What a heavy and light chain need to hold L-rhamnose mutarotase: a walk through variants

L-rhamnose mutarotase is a small bacterial enzyme that interconverts the two ring forms of the sugar L-rhamnose. The site considered here combines a helical stretch, including E71, Q74 and K78, with a strand residue, F9, and a loop running from about K85 to D96. It offers positive charge at K78, negative charge at D96, and greasy surface at F9, F90 and V93.

The binder is an antibody Fv, numbered sequentially along each chain. Every structure here is predicted, and every verdict on binding is computed from those predicted interfaces, not measured.

Target sequence: MKRKASIMFVHQDKYEEYKQRHDDIWPEMAEALKAHGAHHYSIFLDEETGRLFAYLEIEDEEKWRKMADTEVCQRWWKSMAPLMKTNSDFSPVAIDLKEVFYLD
Starting binder, heavy and light chains: VH: QVQLQQPGTDLVKPGASVKLSCKASGYPSPDFLIHWVKQRPGQGLEWIGNIDMDEGKINQNEKFKNKATLTVDKSSSTAYMHLSSLTSEDSAVYYCAIRRRVNNYWGQGTTLTVSS VL: DIVMTQSQKFMSTSVGDRVSVTCKASQNIYNVLAWYQQKPGQSPKALIYSASRRASGVPDRFTGSGSGTDFTLTISDVQSEDLTEYFCEQGLSQHVTFGGGTKLEIK

Predicted structure:
Amino acid sequence: MKRKASIMFVHQDKYEEYKQRHDDIWPEMAEALKAHGAHHYSIFLDEETGRLFAYLEIEDEEKWRKMADTEVCQRWWKSMAPLMKTNSDFSPVAIDLKEVFYLD
Amino acid sequence: QVQLQQPGTDLVKPGASVKLSCKASGYPSPDFLIHWVKQRPGQGLEWIGNIDMDEGKINQNEKFKNKATLTVDKSSSTAYMHLSSLTSEDSAVYYCAIRRRVNNYWGQGTTLTVSS
Amino acid sequence: DIVMTQSQKFMSTSVGDRVSVTCKASQNIYNVLAWYQQKPGQSPKALIYSASRRASGVPDRFTGSGSGTDFTLTISDVQSEDLTEYFCEQGLSQHVTFGGGTKLEIK
Repeated sequence: MKRKASIMFVHQDKYEEYKQRHDDIWPEMAEALKAHGAHHYSIFLDEETGRLFAYLEIEDEEKWRKMADTEVCQRWWKSMAPLMKTNSDFSPVAIDLKEVFYLD
Repeated sequence: QVQLQQPGTDLVKPGASVKLSCKASGYPSPDFLIHWVKQRPGQGLEWIGNIDMDEGKINQNEKFKNKATLTVDKSSSTAYMHLSSLTSEDSAVYYCAIRRRVNNYWGQGTTLTVSS
Repeated sequence: DIVMTQSQKFMSTSVGDRVSVTCKASQNIYNVLAWYQQKPGQSPKALIYSASRRASGVPDRFTGSGSGTDFTLTISDVQSEDLTEYFCEQGLSQHVTFGGGTKLEIK
């Protein structure tokens, strides 16, 4: 399992809606995440800045990378795009973080 | 497999209009943008705009707002760009593209020649 | 509009060298920066996305770095097929602008 962390950006007036949509995550989206090897997926919000800190563990990087090409992920990204900063393909702006400590 | 099909060439007279097409195939849903890009001979790439293939929403470079009109025919998965009041400055290769994180898909481009 | 500037239009290099192509954004674009290679008569080919990630099938000798406003494409161990043109692109908030391009030439 590889550990991955990143920062994303939610608009300051959209915090509650961001949470609500994840609380009501589409069953198909949740299934796709698990099918592509995601485990222990947590997203934390810094309410002062609008930064979202995502953490997950993945089984395999190539398997996980294919998640982005799925139809459900593309629909999810487009649906979420009004709430956050995005690239031109609706994917979230995401900054990879370097792991600097791990305790087993 | 995703493909973007564009006509290879078009020859038109100054002052005329032309409608360029870009047919998308192999994409799993219409939730994507088609980007249009201009490249004059020996010059760099210039973004014209994009169109949402599902909703028809347009983002466009202000430079082209009076030159290019973007439309979509959702039923045929075809994007169109109408260029009006053509001059020699419009002679270029025009690409359509889908930008993806891992894979970018580009048409082969349409070479437009505006000549008397 | 976000202006993307590639200050050098031409750069001379030799096979086996290390060369760096620079791109500067007029405002913070985070990591929303791509690099393209274009050979004469061909469509652009994506090399780097999100400033530092290699596109599928791109050799390890191509690396991208930078964030915010200053970005660099580095080609280590330059090959003869690399002596062509490179463009940066930003796509923040669905508006796209390209750099003017940098052509690598043999020294």

In the starting model, heavy-chain D31, D52 and E55 all form salt bridges with the target's K78. Light-chain Y30 lies against F9, K85 and V93, and light-chain R53 pairs with D96. Each variant below is compared with the parent, meaning the best design so far, and replaces it only if the prediction improves.

What happens when heavy-chain P28R (CDR-H1), D52E (CDR-H2) and N103Y (CDR-H3) are made together? The variant is expected to be a much weaker binder, so the parent stays. In the parent, P28 lies at the edge of E71, D52 pairs with K78, and N103 only brushes D69. The variant gives no reliable placement, so there are no new contacts to read. D52E keeps its negative charge, so lost charge cannot be the explanation, and the contacts don't single out a culprit.

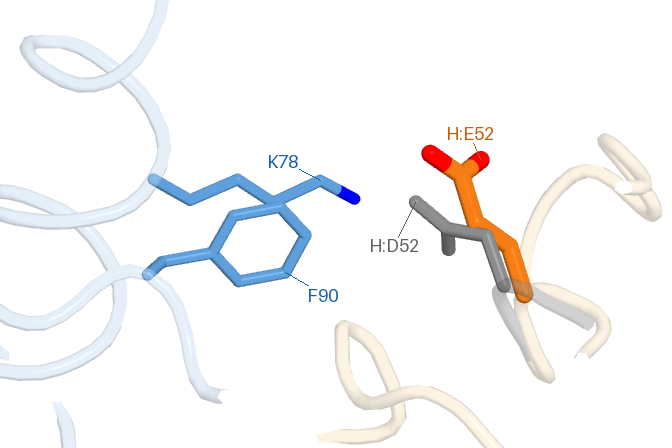
Heavy-chain D52E laid onto the earlier design's pose, near target K78 and F90, with the old side chain gray, the new one orange and target residues blue. The close-ups each come from a single predicted structure, whose polar contacts are dashed; only those that persist from model to model count as bonds in the text.

What does D31L do in heavy-chain CDR-H1, where the aspartate pairs with K78? Predicted affinity rises, and the variant becomes the parent. L31 gives up the salt bridge and rests against Q74 and R75 instead. Nearby, heavy-chain R100 trades its contacts with Q74 for salt bridges with D69 and D89, and S29 gains a hydrogen bond to Q74. The loss is probably affordable because D52 and E55 still supply negative charge to K78.

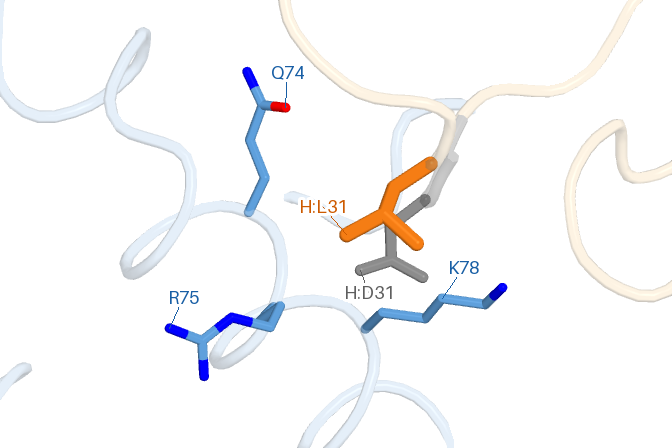
Heavy-chain D31L, shown with target Q74, R75 and K78.

Can three heavy-chain changes, P28L and F32Q in CDR-H1 and V102R in CDR-H3, add something? Computed binding stays about level, and the parent is kept. L28 finds no steady partner, where P28 had only a faint touch on D69 and Q74. F32 has no steady contact in this parent, while Q32 hydrogen-bonds to Q74. V102 also starts without a contact, and R102 lies against R65. That places two positive charges close together, which may offset what the new contacts bring.

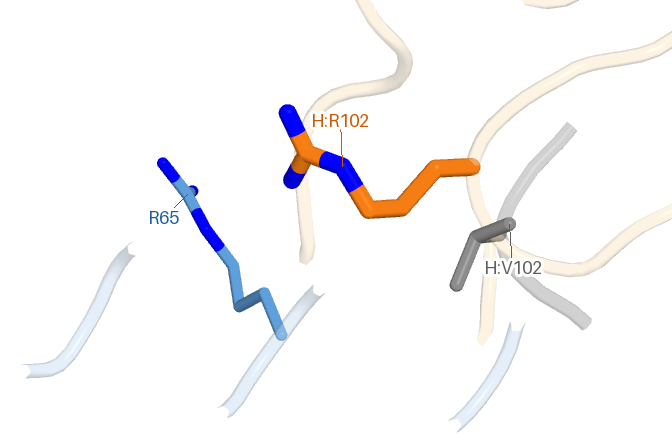
Heavy-chain V102R, shown with target R65.

How does the site take R99L and R100W in heavy-chain CDR-H3, together with G91I in light-chain CDR-L3? The predicted effect is strongly negative, and the parent stays. There, R99 hydrogen-bonds to S88 and lies against it, R100 forms salt bridges with D69 and D89, and G91 sits lightly by N87 and S88. The variant yields no dependable pose. Neither leucine nor tryptophan can replace an arginine's charge, a likely part of the trouble, though the added bulk at position 91 may matter too.

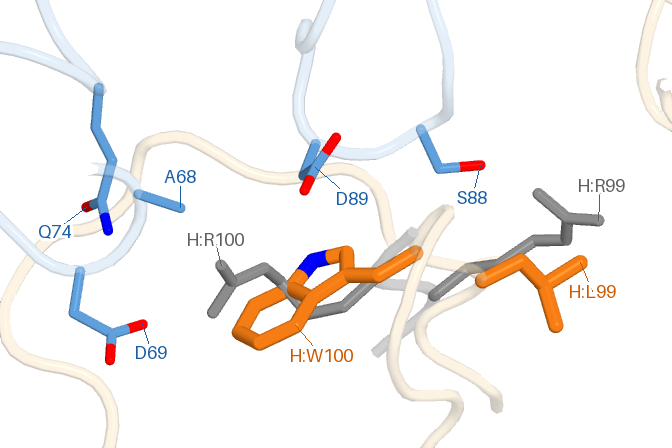
Heavy-chain R99L and R100W, shown with target A68, D69, Q74, S88 and D89.

What if heavy-chain R101K (CDR-H3) is combined with light-chain Y30H (CDR-L1) and S93L (CDR-L3)? This variant falls far behind in the prediction, so the parent holds. K101 keeps a backbone hydrogen bond to D89 but loses the arginine's packing against N87. H30 still meets F9 but no longer reaches K85 or V93. L93 lacks the backbone-to-backbone hydrogen bond that S93 shares with T86. Contact shrinks at all three positions, so the blame can't be assigned to one.

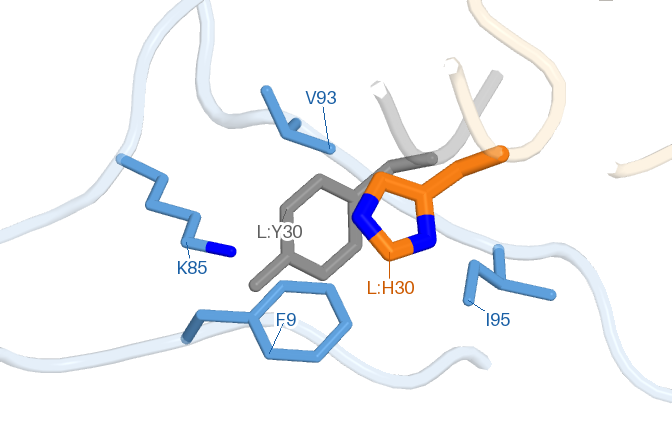
Light-chain Y30H, shown with target F9, K85, V93 and I95.

What follows from P28L (CDR-H1) and D54E (CDR-H2) in the heavy chain, plus Y30I in light-chain CDR-L1? The variant is expected to be a stronger binder, and it becomes the parent. I30 nestles against F9, V93 and I95, giving up the tyrosine's contact with K85. L28 again has no steady contact, and E54 only grazes K78, where D54 had a salt bridge. Heavy-chain P30 and F32 now press on Q74, with P30 also meeting E71, while S29 and L31 let go of Q74. A greasy side chain among F9, V93 and I95 is a plausible help, but the three changes are not separated.

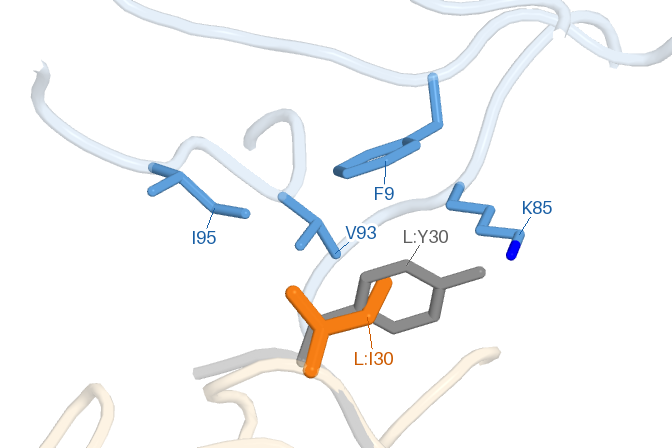
Light-chain Y30I, shown with target F9, K85, V93 and I95.

Would D52Y in heavy-chain CDR-H2, with I30M (CDR-L1) and L92F (CDR-L3) in the light chain, suit the site? Computed binding goes down sharply, and the parent is retained. It has D52 paired with K78, I30 set against F9, V93 and I95, and L92 lightly touching T86 and V93. No trustworthy pose emerges for the variant. Tyrosine cannot offer K78 a full negative charge, which may contribute.

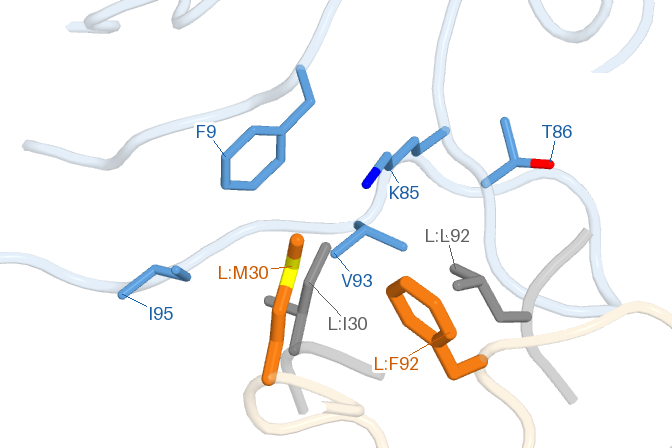
Light-chain I30M and L92F, shown with target F9, K85, T86, V93 and I95.

What do R101P and V102R in heavy-chain CDR-H3 do alongside G91S in light-chain CDR-L3? The variant comes out ahead in the prediction and is the new parent. P101 drops the arginine's contacts with D89 and S91 and settles against A68. R102, from a valine with no steady contact, hydrogen-bonds to the backbone of R65 and forms a salt bridge with D69. S91 stays a marginal contact, as G91 was, and light-chain Q94 loses its contacts with T86, N87 and F90. The pairing with D69 probably helps R102 tolerate R65, a pairing absent when V102R appeared before.

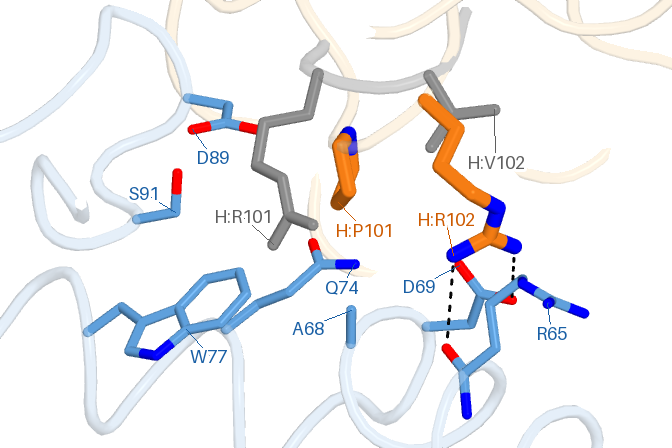
Heavy-chain R101P and V102R, shown with target R65, A68, D69, Q74, W77, D89 and S91.

Are L33I (CDR-H1) and E55M (CDR-H2) in the heavy chain, with R53K in light-chain CDR-L2, gentle enough to pass? Predicted affinity falls a long way, and the parent stays. I33 still covers F90, and K53 still pairs with D96. M55, however, merely skims K78, where E55 forms a salt bridge. E54 picks up a salt bridge with K78, yet heavy-chain F32 loses Q74, R75 and K78. Replacing an acid with a neutral side chain opposite a lysine is the likeliest weakness, though not an isolated one.

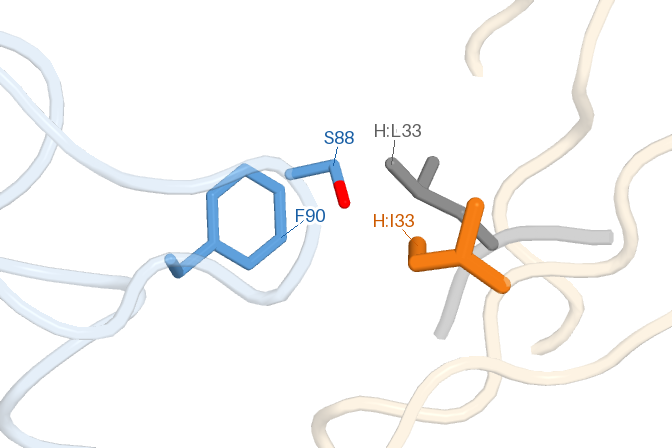
Heavy-chain L33I, shown with target S88 and F90.

What do R99T and R100Y in heavy-chain CDR-H3 and I30L in light-chain CDR-L1 bring? A much weaker binder is expected, so the parent is unchanged. T99 scarcely meets S88, which R99 packs against. Y100 makes a backbone hydrogen bond to S88 but gives up the arginine's bond to Q74. L30 keeps F9 and V93 and loses I95. Threonine is simply smaller than arginine, which may explain the thinner contact at S88, but the share owed to each change is unknown.

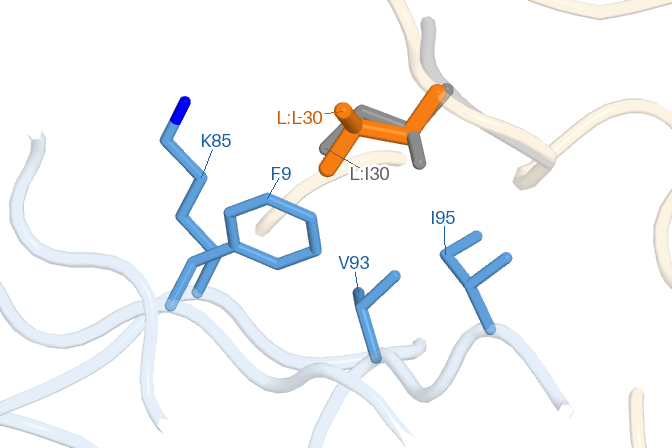
Light-chain I30L, shown with target F9, K85, V93 and I95.

How does R99H in heavy-chain CDR-H3 fare with S93E and H95P in light-chain CDR-L3? The predicted effect is positive, and this variant becomes the parent. H99 both hydrogen-bonds to S88 and lies against it, where R99 only packs. Positions 93 and 95 have no steady target contact before or after, and heavy-chain R100 loses its hydrogen bond to Q74. Histidine is polar as well as flat and aromatic, which could suit S88, though the silent light-chain changes can't be ruled out as contributors.

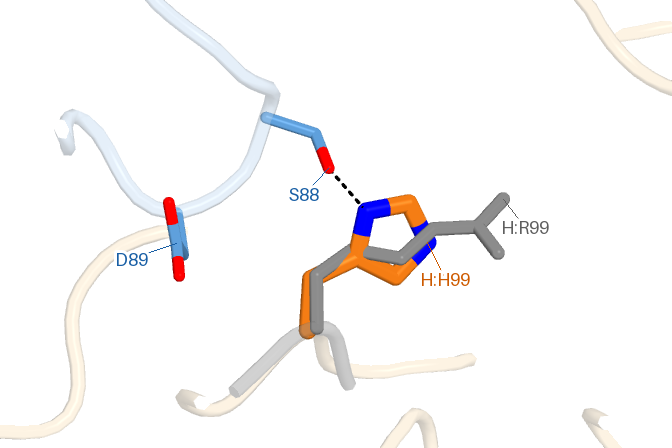
Heavy-chain R99H, shown with target S88 and D89.

Do F32M (CDR-H1), H99N and R100W (both CDR-H3) work in the heavy chain? The variant lands far behind in the prediction, and the parent remains. F32 now spans Q74, R75, K78 and F90, and M32 holds none of them. N99 keeps only a backbone hydrogen bond to S88, losing the histidine's packing. W100 touches Q74 and D89 as faintly as R100 does. L31 gains Q74 and F90, while P101 loses A68. Methionine lacks the aromatic ring, a possible reason for the loss at position 32.

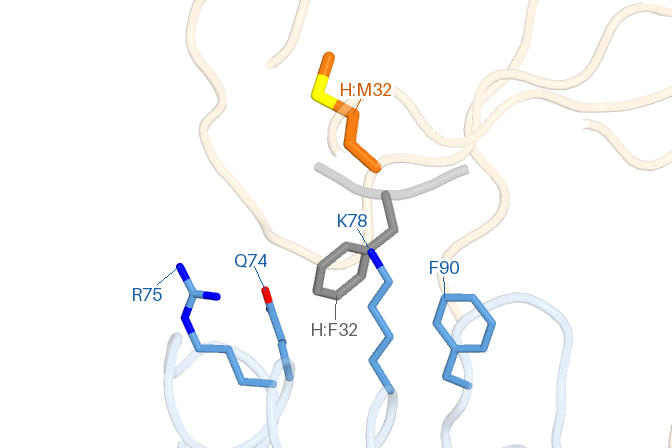
Heavy-chain F32M, shown with target Q74, R75, K78 and F90.

What does F32Q do on its own in heavy-chain CDR-H1? Computed binding goes down, plainly though not drastically, and the parent is kept. Q32 has no steady contact, so the phenylalanine's hold on Q74, R75, K78 and F90 disappears, and neighboring P30 loses Q74. With no other change present, the drop belongs to this one. A polar side chain is probably a poor stand-in for a large aromatic one here, whereas in the earlier parent F32 had no steady contacts to lose.

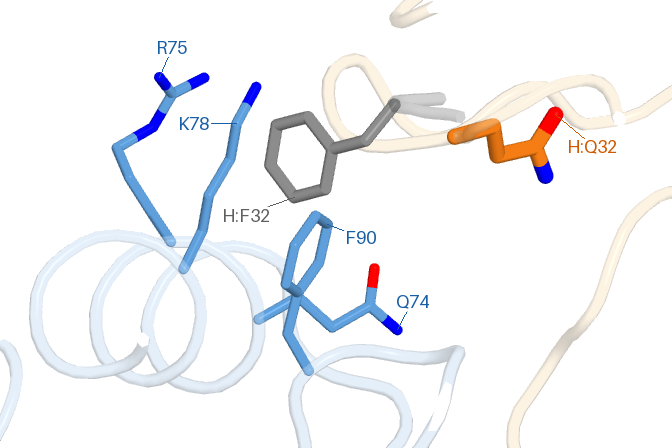
Heavy-chain F32Q, shown with target Q74, R75, K78 and F90.

Does F32Y (CDR-H1) work in the heavy chain with R102S (CDR-H3), plus E93G in light-chain CDR-L3? The variant is expected to be a weaker binder, so the parent stays. Y32 keeps the ring but makes no steady contact. S102 only brushes D69, losing the arginine's salt bridge there and its hydrogen bond to the backbone of R65. Position 93 is silent either way. E54 gains K78 and R100 regains Q74, without rescuing the prediction. Serine's lack of charge probably costs the link to D69.

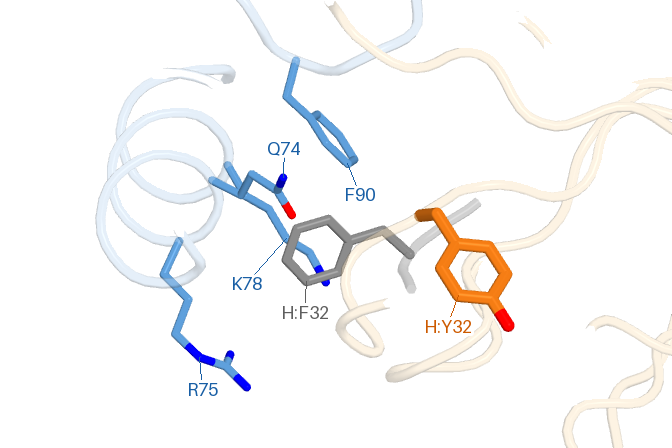
Heavy-chain F32Y, shown with target Q74, R75, K78 and F90.

What about P30I (CDR-H1) and R102H (CDR-H3) in the heavy chain, with S50N in light-chain CDR-L2? Predicted affinity is essentially unchanged, and the parent is not replaced. I30 slips to a faint touch on K78, where P30 meets E71, Q74 and R75. H102 hydrogen-bonds to R65 and D69 and lies against R65. Position 50 grazes N87 in both. Heavy-chain F32 loses R75 and K78, while L31 gains R75 and E54 gains K78. Histidine, being polar, may preserve enough of the arginine's role.

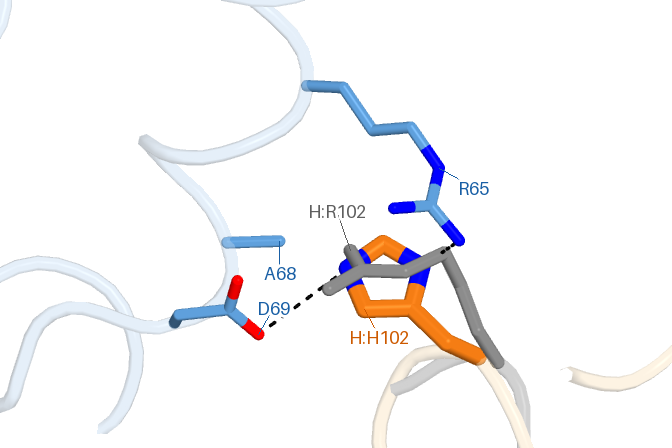
Heavy-chain R102H, shown with target R65, A68 and D69.

How do R100H in heavy-chain CDR-H3, V32P in light-chain CDR-L1 and R53S in light-chain CDR-L2 behave together? The predicted effect is strongly negative, and the parent stands. S53 has no steady contact, so the salt bridge between R53 and D96 is gone. P32 still rests on V93, and H100 touches only D89, where R100 faintly reaches Q74 as well. The whole pose shifts, and heavy-chain P30 loses E71, Q74 and R75. Serine cannot answer the charge on D96, which is a likely factor.

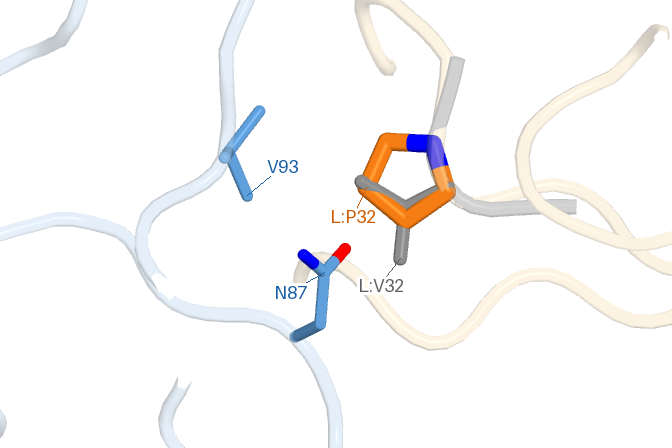
Light-chain V32P, shown with target N87 and V93.

Does V96L matter in light-chain CDR-L3? In the prediction it is neutral, and the parent is kept. Neither valine nor leucine has a steady target contact, and both are greasy, so little change is unsurprising.

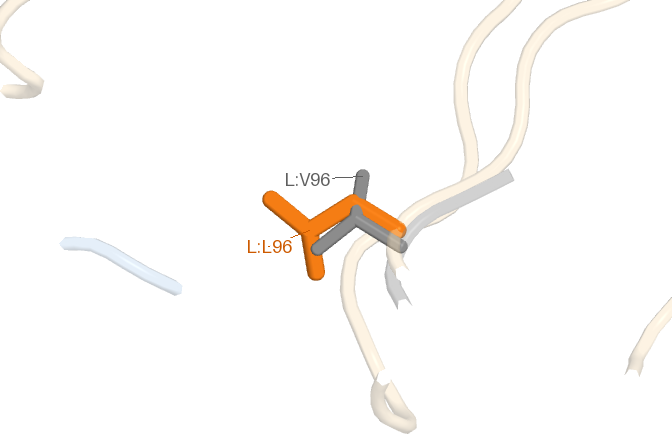
Light-chain V96L, with no target residue close enough to be drawn.

And I58V, in heavy-chain CDR-H2? Computed binding again holds level, and the parent stays. Position 58 has no steady contact with either residue, and the swap trims only a little greasy bulk.

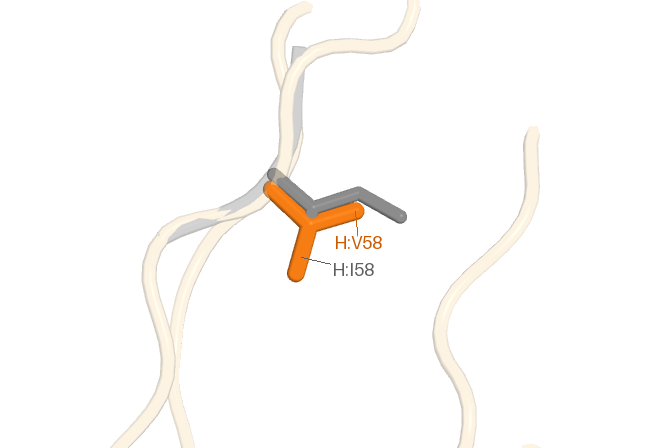
Heavy-chain I58V, with no target residue close enough to be drawn.

The overall best is therefore the variant that brought in heavy-chain R99H with light-chain S93E and H95P, on top of the changes carried forward before it. It is predicted to bind far better than the starting design.

Final binder, heavy and light chains: VH: QVQLQQPGTDLVKPGASVKLSCKASGYLSPLFLIHWVKQRPGQGLEWIGNIDMEEGKINQNEKFKNKATLTVDKSSSTAYMHLSSLTSEDSAVYYCAIHRPRNNYWGQGTTLTVSS VL: DIVMTQSQKFMSTSVGDRVSVTCKASQNIINVLAWYQQKPGQSPKALIYSASRRASGVPDRFTGSGSGTDFTLTISDVQSEDLTEYFCEQSLEQPVTFGGGTKLEIK

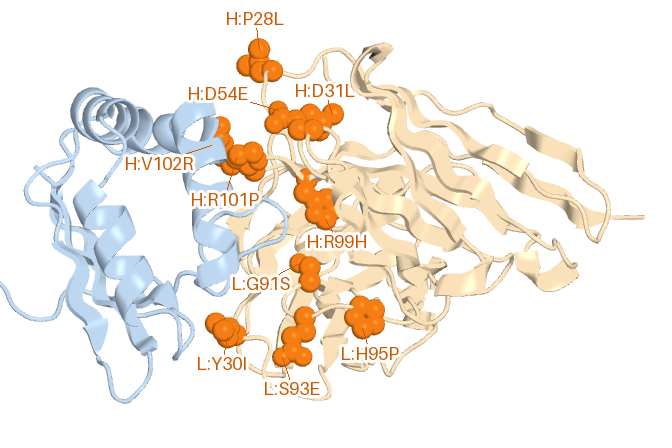
The whole final complex, target pale blue and binder pale orange, with the side chains that differ from the start as orange spheres.

What, then, does this target want from a binder? The predictions favor acids facing K78: heavy-chain D52 and E55 hold it in the final model, while E54 pairs with R75. Variants that alter D52 or neutralize E55 do badly, though always in company. Position 31 is different, since leucine beats aspartate there on its own.

Heavy-chain position 32 favors phenylalanine, spread over Q74, R75, K78 and F90. Glutamine alone weakens the later parent, and variants with methionine or tyrosine also fall behind. In CDR-H3, histidine at 99 suits S88 best among the residues tried, proline at 101 sits against A68 and Q74, and arginine at 102 links D69 with the backbone of R65. Histidine at 102 appears tolerable, serine less so. Arginine at 100 makes only faint contacts in the end, yet every variant replacing it does far worse, always alongside other changes.

On the light chain, position 30 favors isoleucine against F9, V93 and I95, and variants with histidine, methionine or leucine there all lose ground. Arginine at 53 answers D96. Serine loses that link, and lysine keeps it but appears only in a variant that fails for reasons not isolated. N31 should stay too, for its hydrogen bond to the backbone of A94.

The things to avoid are stripping acids away from K78, giving up the aromatic ring at heavy-chain 32, and placing a positive charge by R65 without D69 to balance it. Bulk at light-chain 91 is a risk as well, since serine is accepted there but isoleucine appears in a failed variant. Small greasy swaps at positions without contacts, such as heavy-chain 58 and light-chain 96, are predicted to change little.